Substitutions in a minibinder against Immunity protein 7

The target is Immunity protein 7 from Lentzea.

Target sequence: MPEQPSPHRQKHRQMQWSIGVLGDFVWMNLPEARPFLAERIAAEVEEAIDHDRELQPIQPMDTARDVLWYPLIQPALDAEPMDEEWVTRLLRIVREAWELEPPPWEDTRYGLRVYVLENLDVPDYLPIVERLDPALHAVIRNVIGS

Starting binder sequence: KLKKEERLAFLQELAKYIKNPAFKEALESEEGQKLIEKKLDEHPESFDDGSIVVEVIKEVRAKQQ

Predicted starting complex, target first:
Amino acid sequence: MPEQPSPHRQKHRQMQWSIGVLGDFVWMNLPEARPFLAERIAAEVEEAIDHDRELQPIQPMDTARDVLWYPLIQPALDAEPMDEEWVTRLLRIVREAWELEPPPWEDTRYGLRVYVLENLDVPDYLPIVERLDPALHAVIRNVIGS
Amino acid sequence: KLKKEERLAFLQELAKYIKNPAFKEALESEEGQKLIEKKLDEHPESFDDGSIVVEVIKEVRAKQQ
């Protein structure tokens, strides 16, 4: 019988996703993100061909930073006047993405934590989250301790 | 998972953001589009890791030489 590998030697990295579980979720549920996701992927395709290397998948941290936070969430929170319906929808996408079940090698929660939740956990934004999405506010408090 | 039609739409959207004209032409050409459809049918896993895009660009351009 084949020996089951130890946790430290378990087969880990298998690059079988173009944009991963988070990327798929964002593509399907947030059409406004599609240009940013497509642009990020196109840049990687060109880099891979130009440098004669294997295509690297778009990681959850790249999606959280380059597709969600900087082009969509931060500008929506900073807008004057703030579009509360749009912010509410973005917060819902974050909360639902937090509950995705990606494979073990895609650390979706880490990417969301670092580039979305921690960025929301500041005096300018956290009260907005509490008002518009109390469930996401609870996730932030539980994960980060605010 | 994306359905085939949704995968084609995704790849068409992606082609808009390819800046290198030769890469863009390879993807948008009739030969490139037919190869994409063939790969989606015969090797759908190539979409999941993104290799379909790189493969199509390289294969179409190799035939142009």
């Amino acid at each position: 019988m084949p020996e089951q590998p130890s946790p430290h030697r378990q087969k880990h990295r298998q690059m079988q996703w173009s944009i991963g579980v988070l990327g798929d979720f964002v593509w399907m549920n947030l059409p406004e993100a599609r240009p940013f996701l497509a642009e990020r992927i196109a840049a990687e395709v060109e880099e891979a061909i130009d440098h004669d290397r294997e295509l690297q998948p778009i990681q959850p941290m790249d999606t959280a930073r380059d597709v969600l936070w900087y082009p969509l969430i931060q500008p929506a929170l900073d807008a004057e006047p703030m579009d509360e319906e749009w912010v509410t929808r973005l917060l819902r996408i974050v909360r639902e993405a937090w509950e995705l079940e990606p494979p073990p090698w895609e650390d979706t929660r880490y990417g969301l934590r670092v580039y979305v939740l921690e960025n929301l956990d500041v005096p300018d934004y956290l009260p907005i989250v509490e008002r518009l999405d109390p469930a996401l506010h609870a996730v932030i408090r539980n994960v980060i301790g605010s | 998972k994306l359905k085939k039609e949704e995968r084609l739409a995704f790849l068409q959207e992606l082609a808009k953001y390819i800046k290198n004209p030769a890469f863009k032409e390879a993807l948008e050409s009739e030969e490139g589009q037919k190869l994409i459809e063939k790969k989606l049918d015969e090797h759908p896993e190539s979409f999941d890791d993104g290799s379909i895009v790189v493969e199509v660009i390289k294969e179409v351009r190799a035939k142009q030489q």

The structures and binding effects described here may be plausible, but all are computed and none is measured.

1. What does Y17S/D49L/I57F do to the starting binder, whose Tyr17 rests on target Pro35, Ala38 and Glu39, Asp49 on target Gln16, and Ile57 on target Ile49? Prediction: The modelled interface deteriorates, and the starting binder remains the working design. Ser17 reaches only Glu39, Leu49 has no lasting partner, and Phe57 stays against Ile49. The binder also shifts, giving up contacts with target Trp27 and Val45, so the cost may lie in how the whole binder sits.

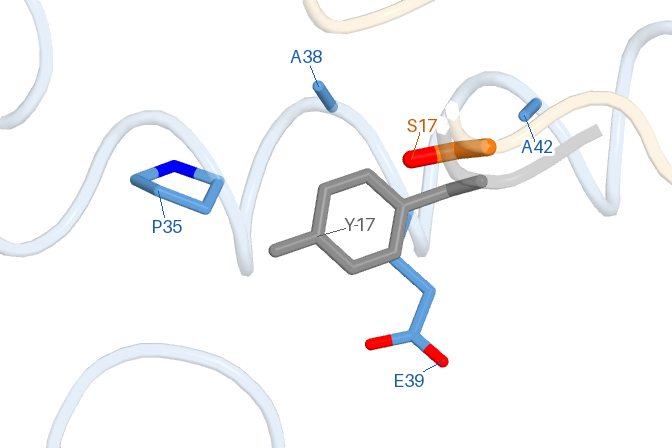
Y17S near target Pro35, Ala38, Glu39 and Ala42, with the old side chain gray, the new one orange and target residues blue. Here and below, any dashes link polar atoms that lie close in one sampled model; the text follows the consensus of the predictions, so the two can differ.

2. Binder Phe10 lies against target Ile19, Trp27 and Ile41, while Ser51 grazes target Leu55. What follows from F10I/S51M? Prediction: Computed binding is essentially unchanged, and the pair is not kept. Ile10 retains only Trp27, and Met51 hardly reaches Leu55. New contacts elsewhere, with target Ala38, Val45 and Asp50, may make up for the missing ring.

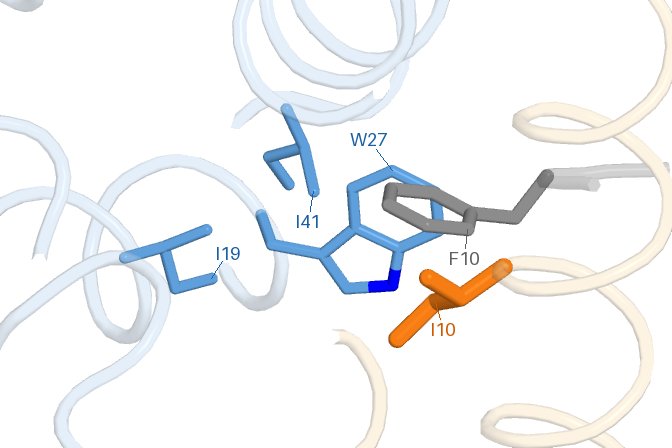
F10I beside target Ile19, Trp27 and Ile41.

3. How does D48N/G50P/V53R fare, given that binder Asp48 skims target Gln16, Trp17 and Ser18, Gly50 skims target Leu55, and Val53 sits on target Val45? Prediction: It is strongly disfavored by the calculation. In a shifted pose, Asn48 meets target Ile19 and hydrogen-bonds to Asp24, Pro50 lies on target Ile41 and Leu55, and Arg53 scarcely meets Val45. A rigid proline or a long charged side chain facing this nonpolar surface could be what displaces the binder.

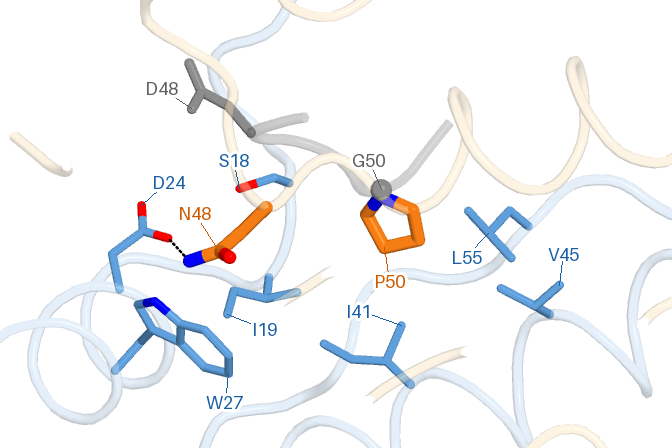
D48N and G50P, with the old binder laid onto the new pose, near target Ile19, Asp24, Ile41 and Leu55.

4. Binder Phe23 contacts target Glu46 and Ile49, and Ser51 lies at the edge of target Leu55. What is the effect of F23Y/S51Q? Prediction: Predicted binding is stronger, and this becomes the working design. Tyr23 keeps the ring's contacts and adds a hydrogen bond to target Asp50, while Gln51 only brushes Leu55. A hydroxyl is compatible with the nearby carboxylate, but packing also rearranges elsewhere, and the gain cannot be assigned to that bond.

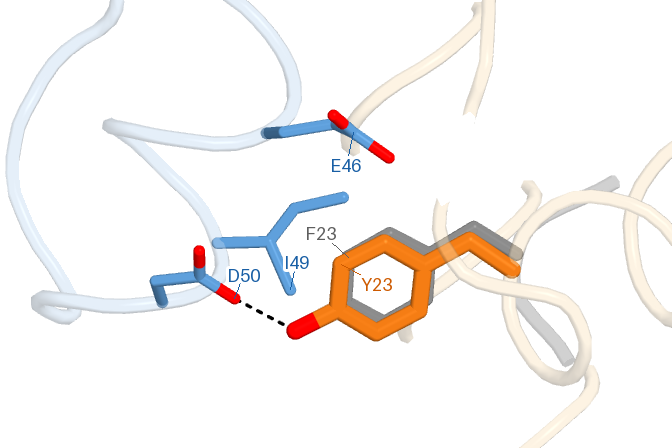
F23Y with target Glu46, Ile49 and Asp50.

5. What happens with E13K/Y23E, which replaces binder Glu13, lying on target Trp27 and Ala38, and Tyr23, lying on target Glu46, Ile49 and Asp50? Prediction: The pair is predicted to destabilize the complex and is dropped. Lys13 makes only glancing contact with Trp27. Glu23 still touches Ile49, but it removes the ring and brings a negative charge close to Glu46 and Asp50, which probably repel it.

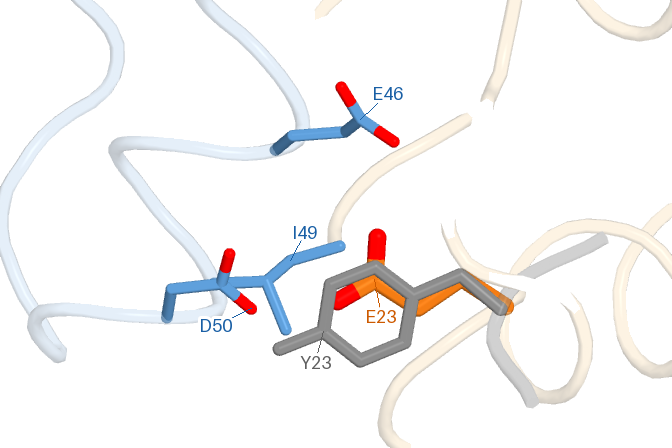
Y23E facing target Glu46, Ile49 and Asp50.

6. Binder Ile18 nestles against target Ala42, Val45 and Glu46, and Gly50 just reaches target Ser18, Val45 and Leu55. What comes of I18R/G50M? Prediction: The modelled interface deteriorates sharply. Arg18 keeps Ala42 and Val45 and forms a salt bridge with Glu46, while Met50 covers target Ser18, Ile41 and Leu55. These contacts do not explain the decline, although binder Leu2 and Leu14 lose hold of target Met28 and Ala42 respectively, suggesting that the added bulk disturbs the fit.

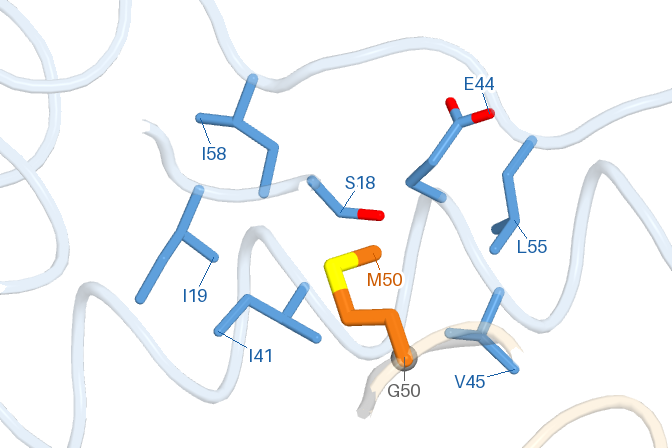
G50M among target Ser18, Ile41, Val45 and Leu55.

7. What does F10V/Y23M/F47Y do, when binder Phe10 touches target Ile19, Trp27 and Ile41, Tyr23 touches target Glu46, Ile49 and Asp50, and Phe47 shares a backbone hydrogen bond with target Trp17? Prediction: Predicted binding is weaker. Val10 holds only Trp27, Met23 loses Asp50, and Tyr47 grazes target Met15 without the backbone bond. A flexible methionine may be a poor stand-in for a flat ring, though any of these losses could contribute.

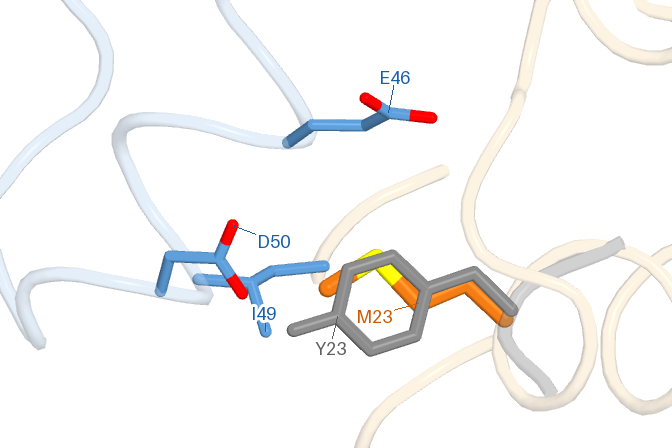
Y23M next to target Glu46, Ile49 and Asp50.

8. Binder Gly50 has only faint contact with target Ser18, Val45 and Leu55, and Gln64 has no consistent partner. How does G50V/Q64R compare? Prediction: The calculation favors it, and both substitutions enter the working design. Val50 settles on target Ser18, Ile41 and Leu55, and binder Gln51 now rests on Leu55 too. Since Arg64 makes no regular contact, the likelier cause is a compact nonpolar side chain filling space that glycine leaves empty.

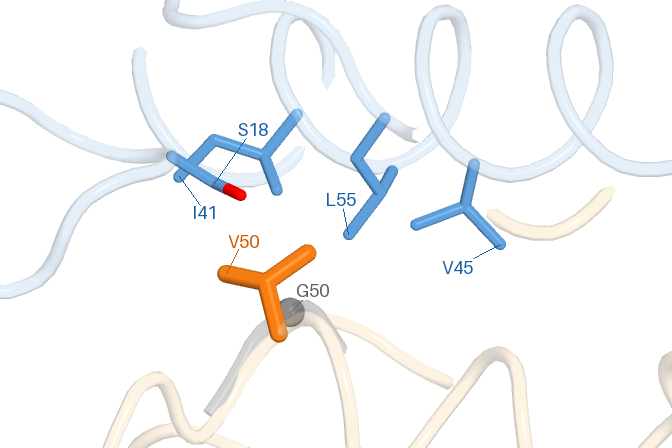
G50V amid target Ser18, Ile41, Val45 and Leu55.

9. In the working design, Phe10 meets target Trp27 and Ile41, Ile18 meets target Ala42, Val45 and Glu46, and Asp48 touches target Trp17 and hydrogen-bonds to Ser18. What about F10I/I18K/D48H? Prediction: The design is heavily disfavored by the calculation. The binder cannot be placed reliably, so no new contacts can be described. Because F10I is tolerated in design 2, suspicion falls more on the charge at position 18 or the loss of the aspartate.

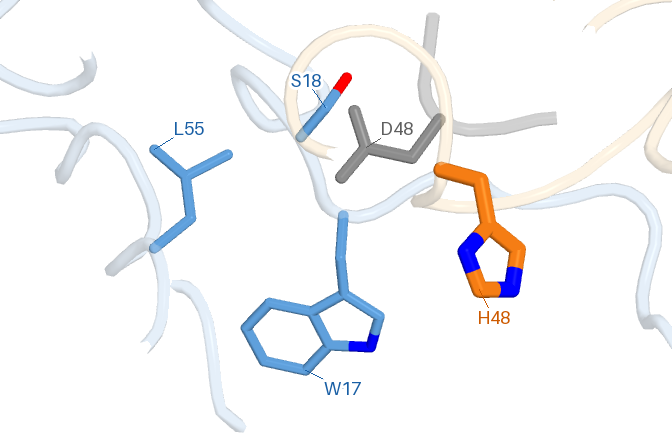
D48H with target Trp17, Ser18 and Leu55.

10. What results from Y23V/V54S, where binder Tyr23 spans target Glu46, Ile49 and Asp50, and Val54 leans on target Val45 and Leu55? Prediction: The modelled interface deteriorates. Val23 reaches only Ile49 and Ser54 only Leu55. Binder Ile18 also leaves target Ala42 and Val45, and Lys58 loses its salt bridge to target Asp52. Removing the ring plausibly loosens the packing along this target helix.

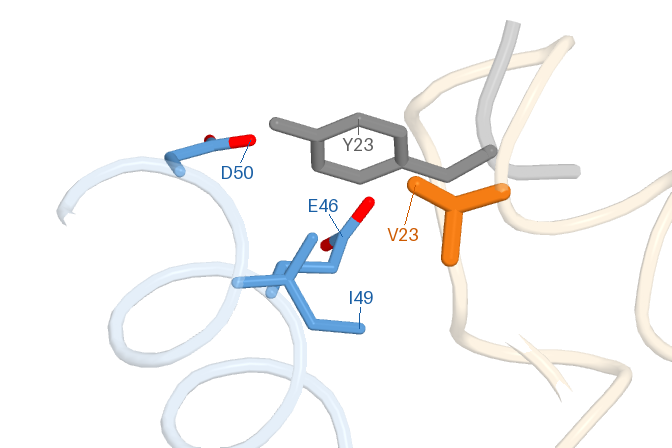
Y23V alongside target Glu46, Ile49 and Asp50.

11. Binder Tyr17 covers target Pro35, Ala38 and Glu39, and Gln51 touches target Leu55. How does the complex respond to Y17G/Q51E? Prediction: Expected binding is about the same, and the working design stands. Gly17 makes little contact, but Glu51 keeps Leu55 and pairs with target Arg9, while binder Lys19 pairs with target Glu39. Either these salt bridges offset the lost ring, or the ring contributes little.

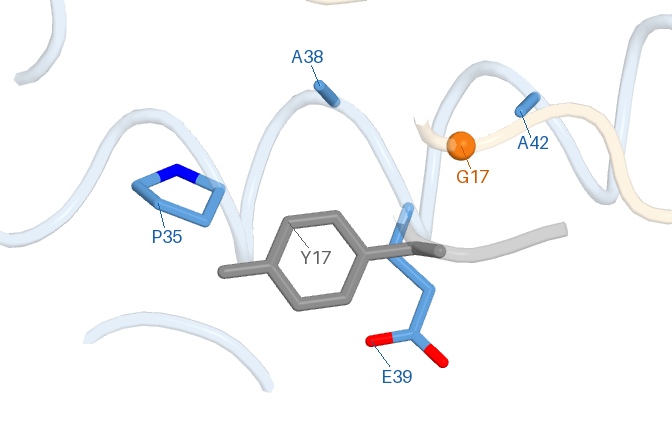
Y17G near target Pro35, Ala38, Glu39 and Ala42.

12. What does L14I/K19R/S46P bring, with binder Leu14 on target Ile41 and Ala42, the Lys19 backbone hydrogen-bonded to target Glu46, and Ser46 against target Gln14? Prediction: The set is predicted to stabilize the complex and is carried forward. Ile14 adds target Ala38, Arg19 preserves the backbone bond, and binder Val53 regains target Val45. Pro46 has no persistent contact. Isoleucine may fit the nonpolar helix face more closely, and proline may stiffen its loop, but their effects are not separated.

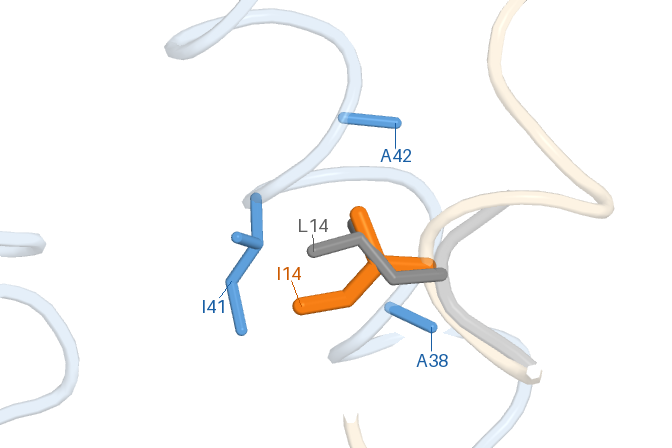
L14I against target Ala38, Ile41 and Ala42.

13. Binder Phe10 sits on target Ile19, Trp27 and Ile41, and Val50 on target Ser18, Ile41 and Leu55. Where does F10M/V50K lead? Prediction: It leads to weaker predicted binding. Met10 keeps only Trp27. Lys50 has the same partners as valine, but binder Asp48 loses target Trp17 and its bond to the Ser18 backbone. A long charged side chain probably suits this largely nonpolar spot poorly and may unsettle the adjoining loop.

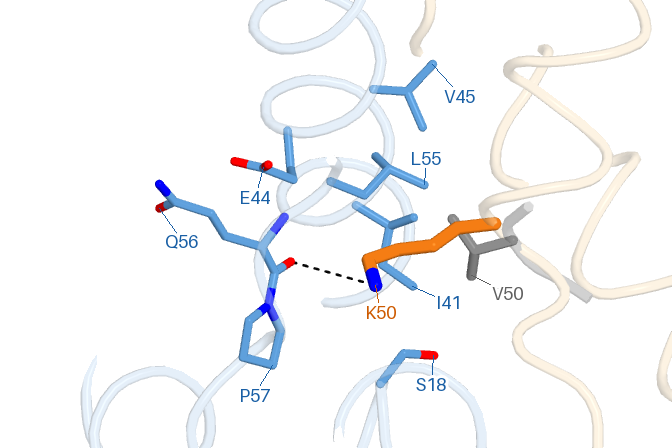
V50K surrounded by target Ser18, Ile41, Glu44, Val45 and Leu55.

14. How does V54N/K58R perform, when binder Val54 contacts target Val45, Ile49 and Leu55, and Lys58 lightly touches target Ile49 and Asp52? Prediction: The calculation shows no clear preference, so neither substitution is adopted. Asn54 retains only Leu55. Arg58 lies along Ile49, forms a salt bridge with Asp52 and hydrogen-bonds to the backbone of target Ala48 and Arg53. Its gains may balance the lost nonpolar packing.

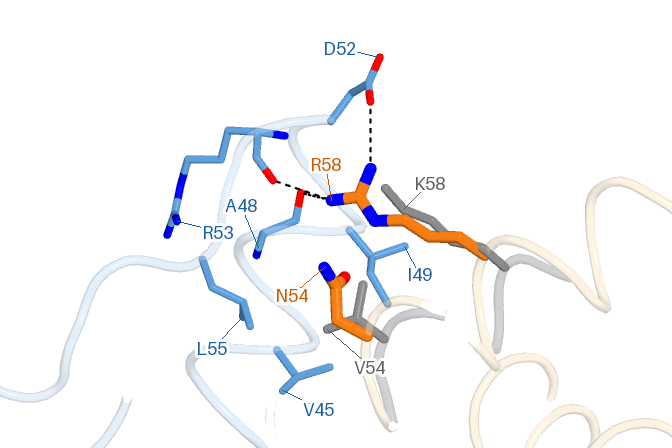
K58R and V54N with target Val45, Ala48, Ile49, Asp52, Arg53 and Leu55.

15. Binder Glu13 touches target Trp27 and Ala38, Tyr17 touches target Pro35, Ala38 and Glu39, and Ile57 touches target Ile49. What is the result of E13W/Y17I/I57A? Prediction: Predicted binding is much weaker. Trp13 extends to target Arg34 and Pro35, Ile17 trades Pro35 for target Ala42, and Ala57 nearly loses Ile49. Since even glycine is tolerated at position 17 in design 11, uncovering Ile49 or adding the bulky tryptophan seems the likelier cost.

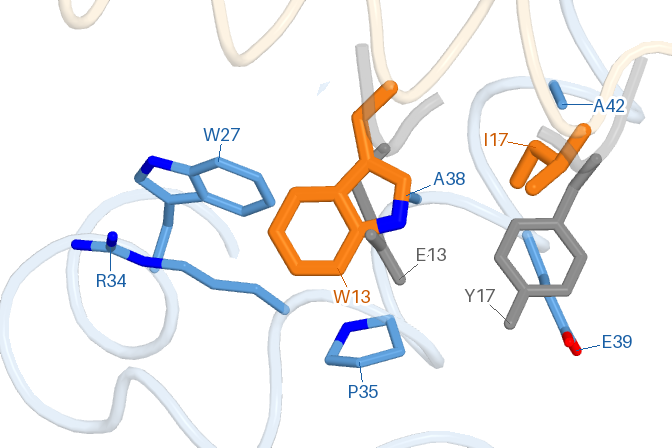
E13W and Y17I beside target Trp27, Arg34, Pro35, Ala38, Glu39 and Ala42.

16. What happens under I14Y/I18K, given that binder Ile14 rests on target Ala38, Ile41 and Ala42, and Ile18 on target Ala42, Val45 and Glu46? Prediction: The pair is predicted to destabilize the complex severely. Tyr14 loses Ala42, Lys18 finds no stable partner, and contacts elsewhere with target Met28 and Glu39 disappear. Tyrosine may be too large here, and lysine is probably ill suited to the nonpolar patch under Ile18.

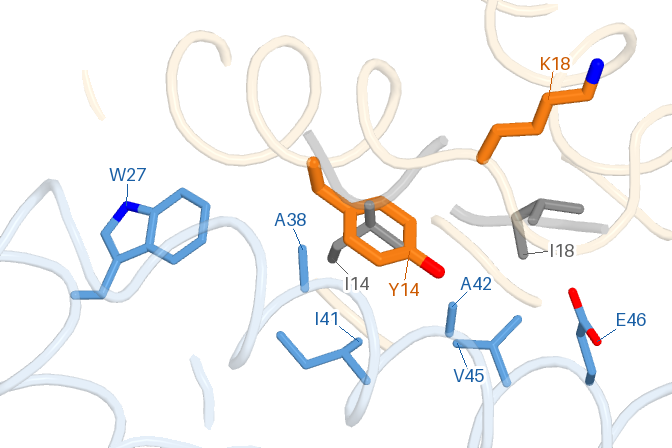
I14Y and I18K facing target Trp27, Ala38, Ile41, Ala42, Val45 and Glu46.

17. Binder Ala9 has no regular target partner, the Asn20 backbone hydrogen-bonds to target Glu46, and Tyr23 lies on target Glu46 and Ile49 while bonding to Asp50. What does A9S/N20Y/Y23H do? Prediction: The modelled interface holds level, and the working design is retained. Ser9 remains uninvolved, and Tyr20 keeps the backbone bond, which needs no particular side chain. His23 preserves the packing and hydrogen-bonds to both Glu46 and Asp50, suggesting that another aromatic ring can serve.

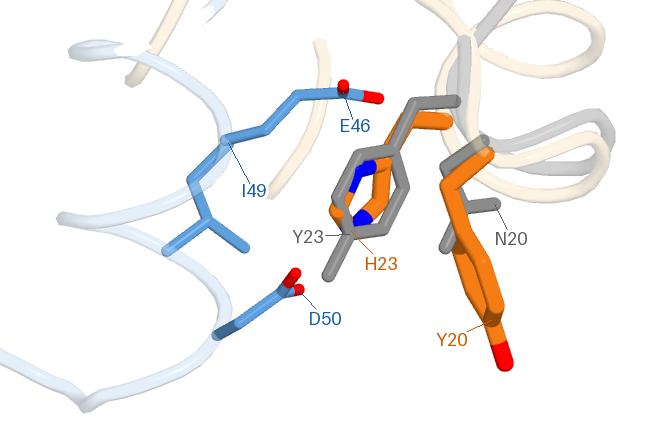
Y23H and N20Y near target Glu46, Ile49 and Asp50.

18. How does Y23F/F47Y fare, with binder Tyr23 resting on target Glu46 and Ile49 and bonded to Asp50, and Phe47 now lacking any consistent target contact? Prediction: Computed binding hardly moves, and the pair is left out. Phe23 keeps the packing without the hydrogen bond, while Tyr47 merely brushes target Met15. The ring thus appears to matter more than its hydroxyl, a further reason not to credit that bond alone for design 4.

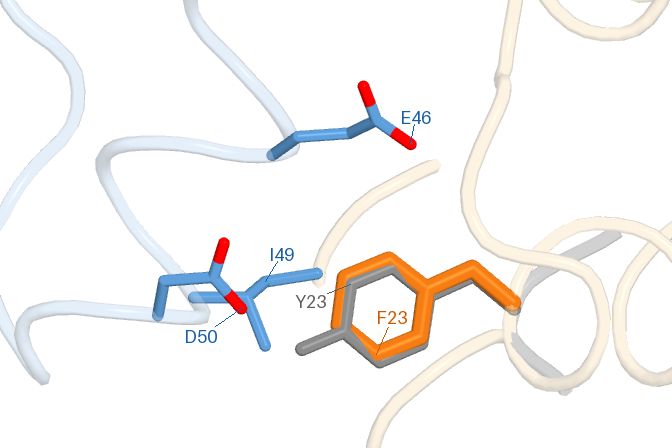
Y23F beside target Glu46, Ile49 and Asp50.

The best overall is design 12, which carries L14I/K19R/F23Y/S46P/G50V/S51Q/Q64R. Its predicted binding is much stronger than that of the starting binder, and its interface is modelled with confidence.

Final binder sequence: KLKKEERLAFLQEIAKYIRNPAYKEALESEEGQKLIEKKLDEHPEPFDDVQIVVEVIKEVRAKRQ

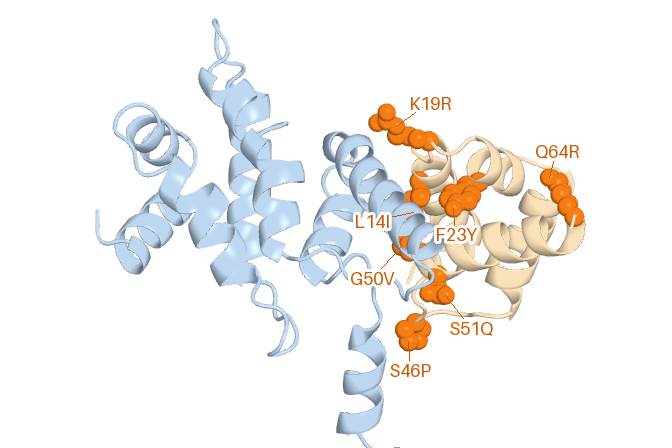
The whole final complex, with the target pale blue, the binder pale orange and the side chains that differ from the start as orange spheres.

What does this target want from a binder? Substitutions always come in groups here, so preferences at single positions are inferences. The predictions favor compact, branched nonpolar side chains along the target helix bearing Ala38, Ile41, Ala42, Val45 and Ile49: isoleucine at binder positions 14, 18 and 57, and valine at 50 and 53, with Val50 also reaching target Ser18 and Leu55. They favor an aromatic ring at position 23 over target Glu46 and Ile49, whether tyrosine, phenylalanine or histidine. Polar anchors come from binder Asp48, bonded to target Ser18, and from the backbone at positions 19 and 20, bonded to target Glu46.

Binder Phe10, Tyr17 and Val54 extend the packing, though each can be replaced without predicted loss in a design that gains other contacts. The calculation disfavors designs with a positive charge at 18, a non-aromatic residue at 23, tyrosine at 14, a replacement for Asp48 or Ile57, or proline, methionine or lysine at 50.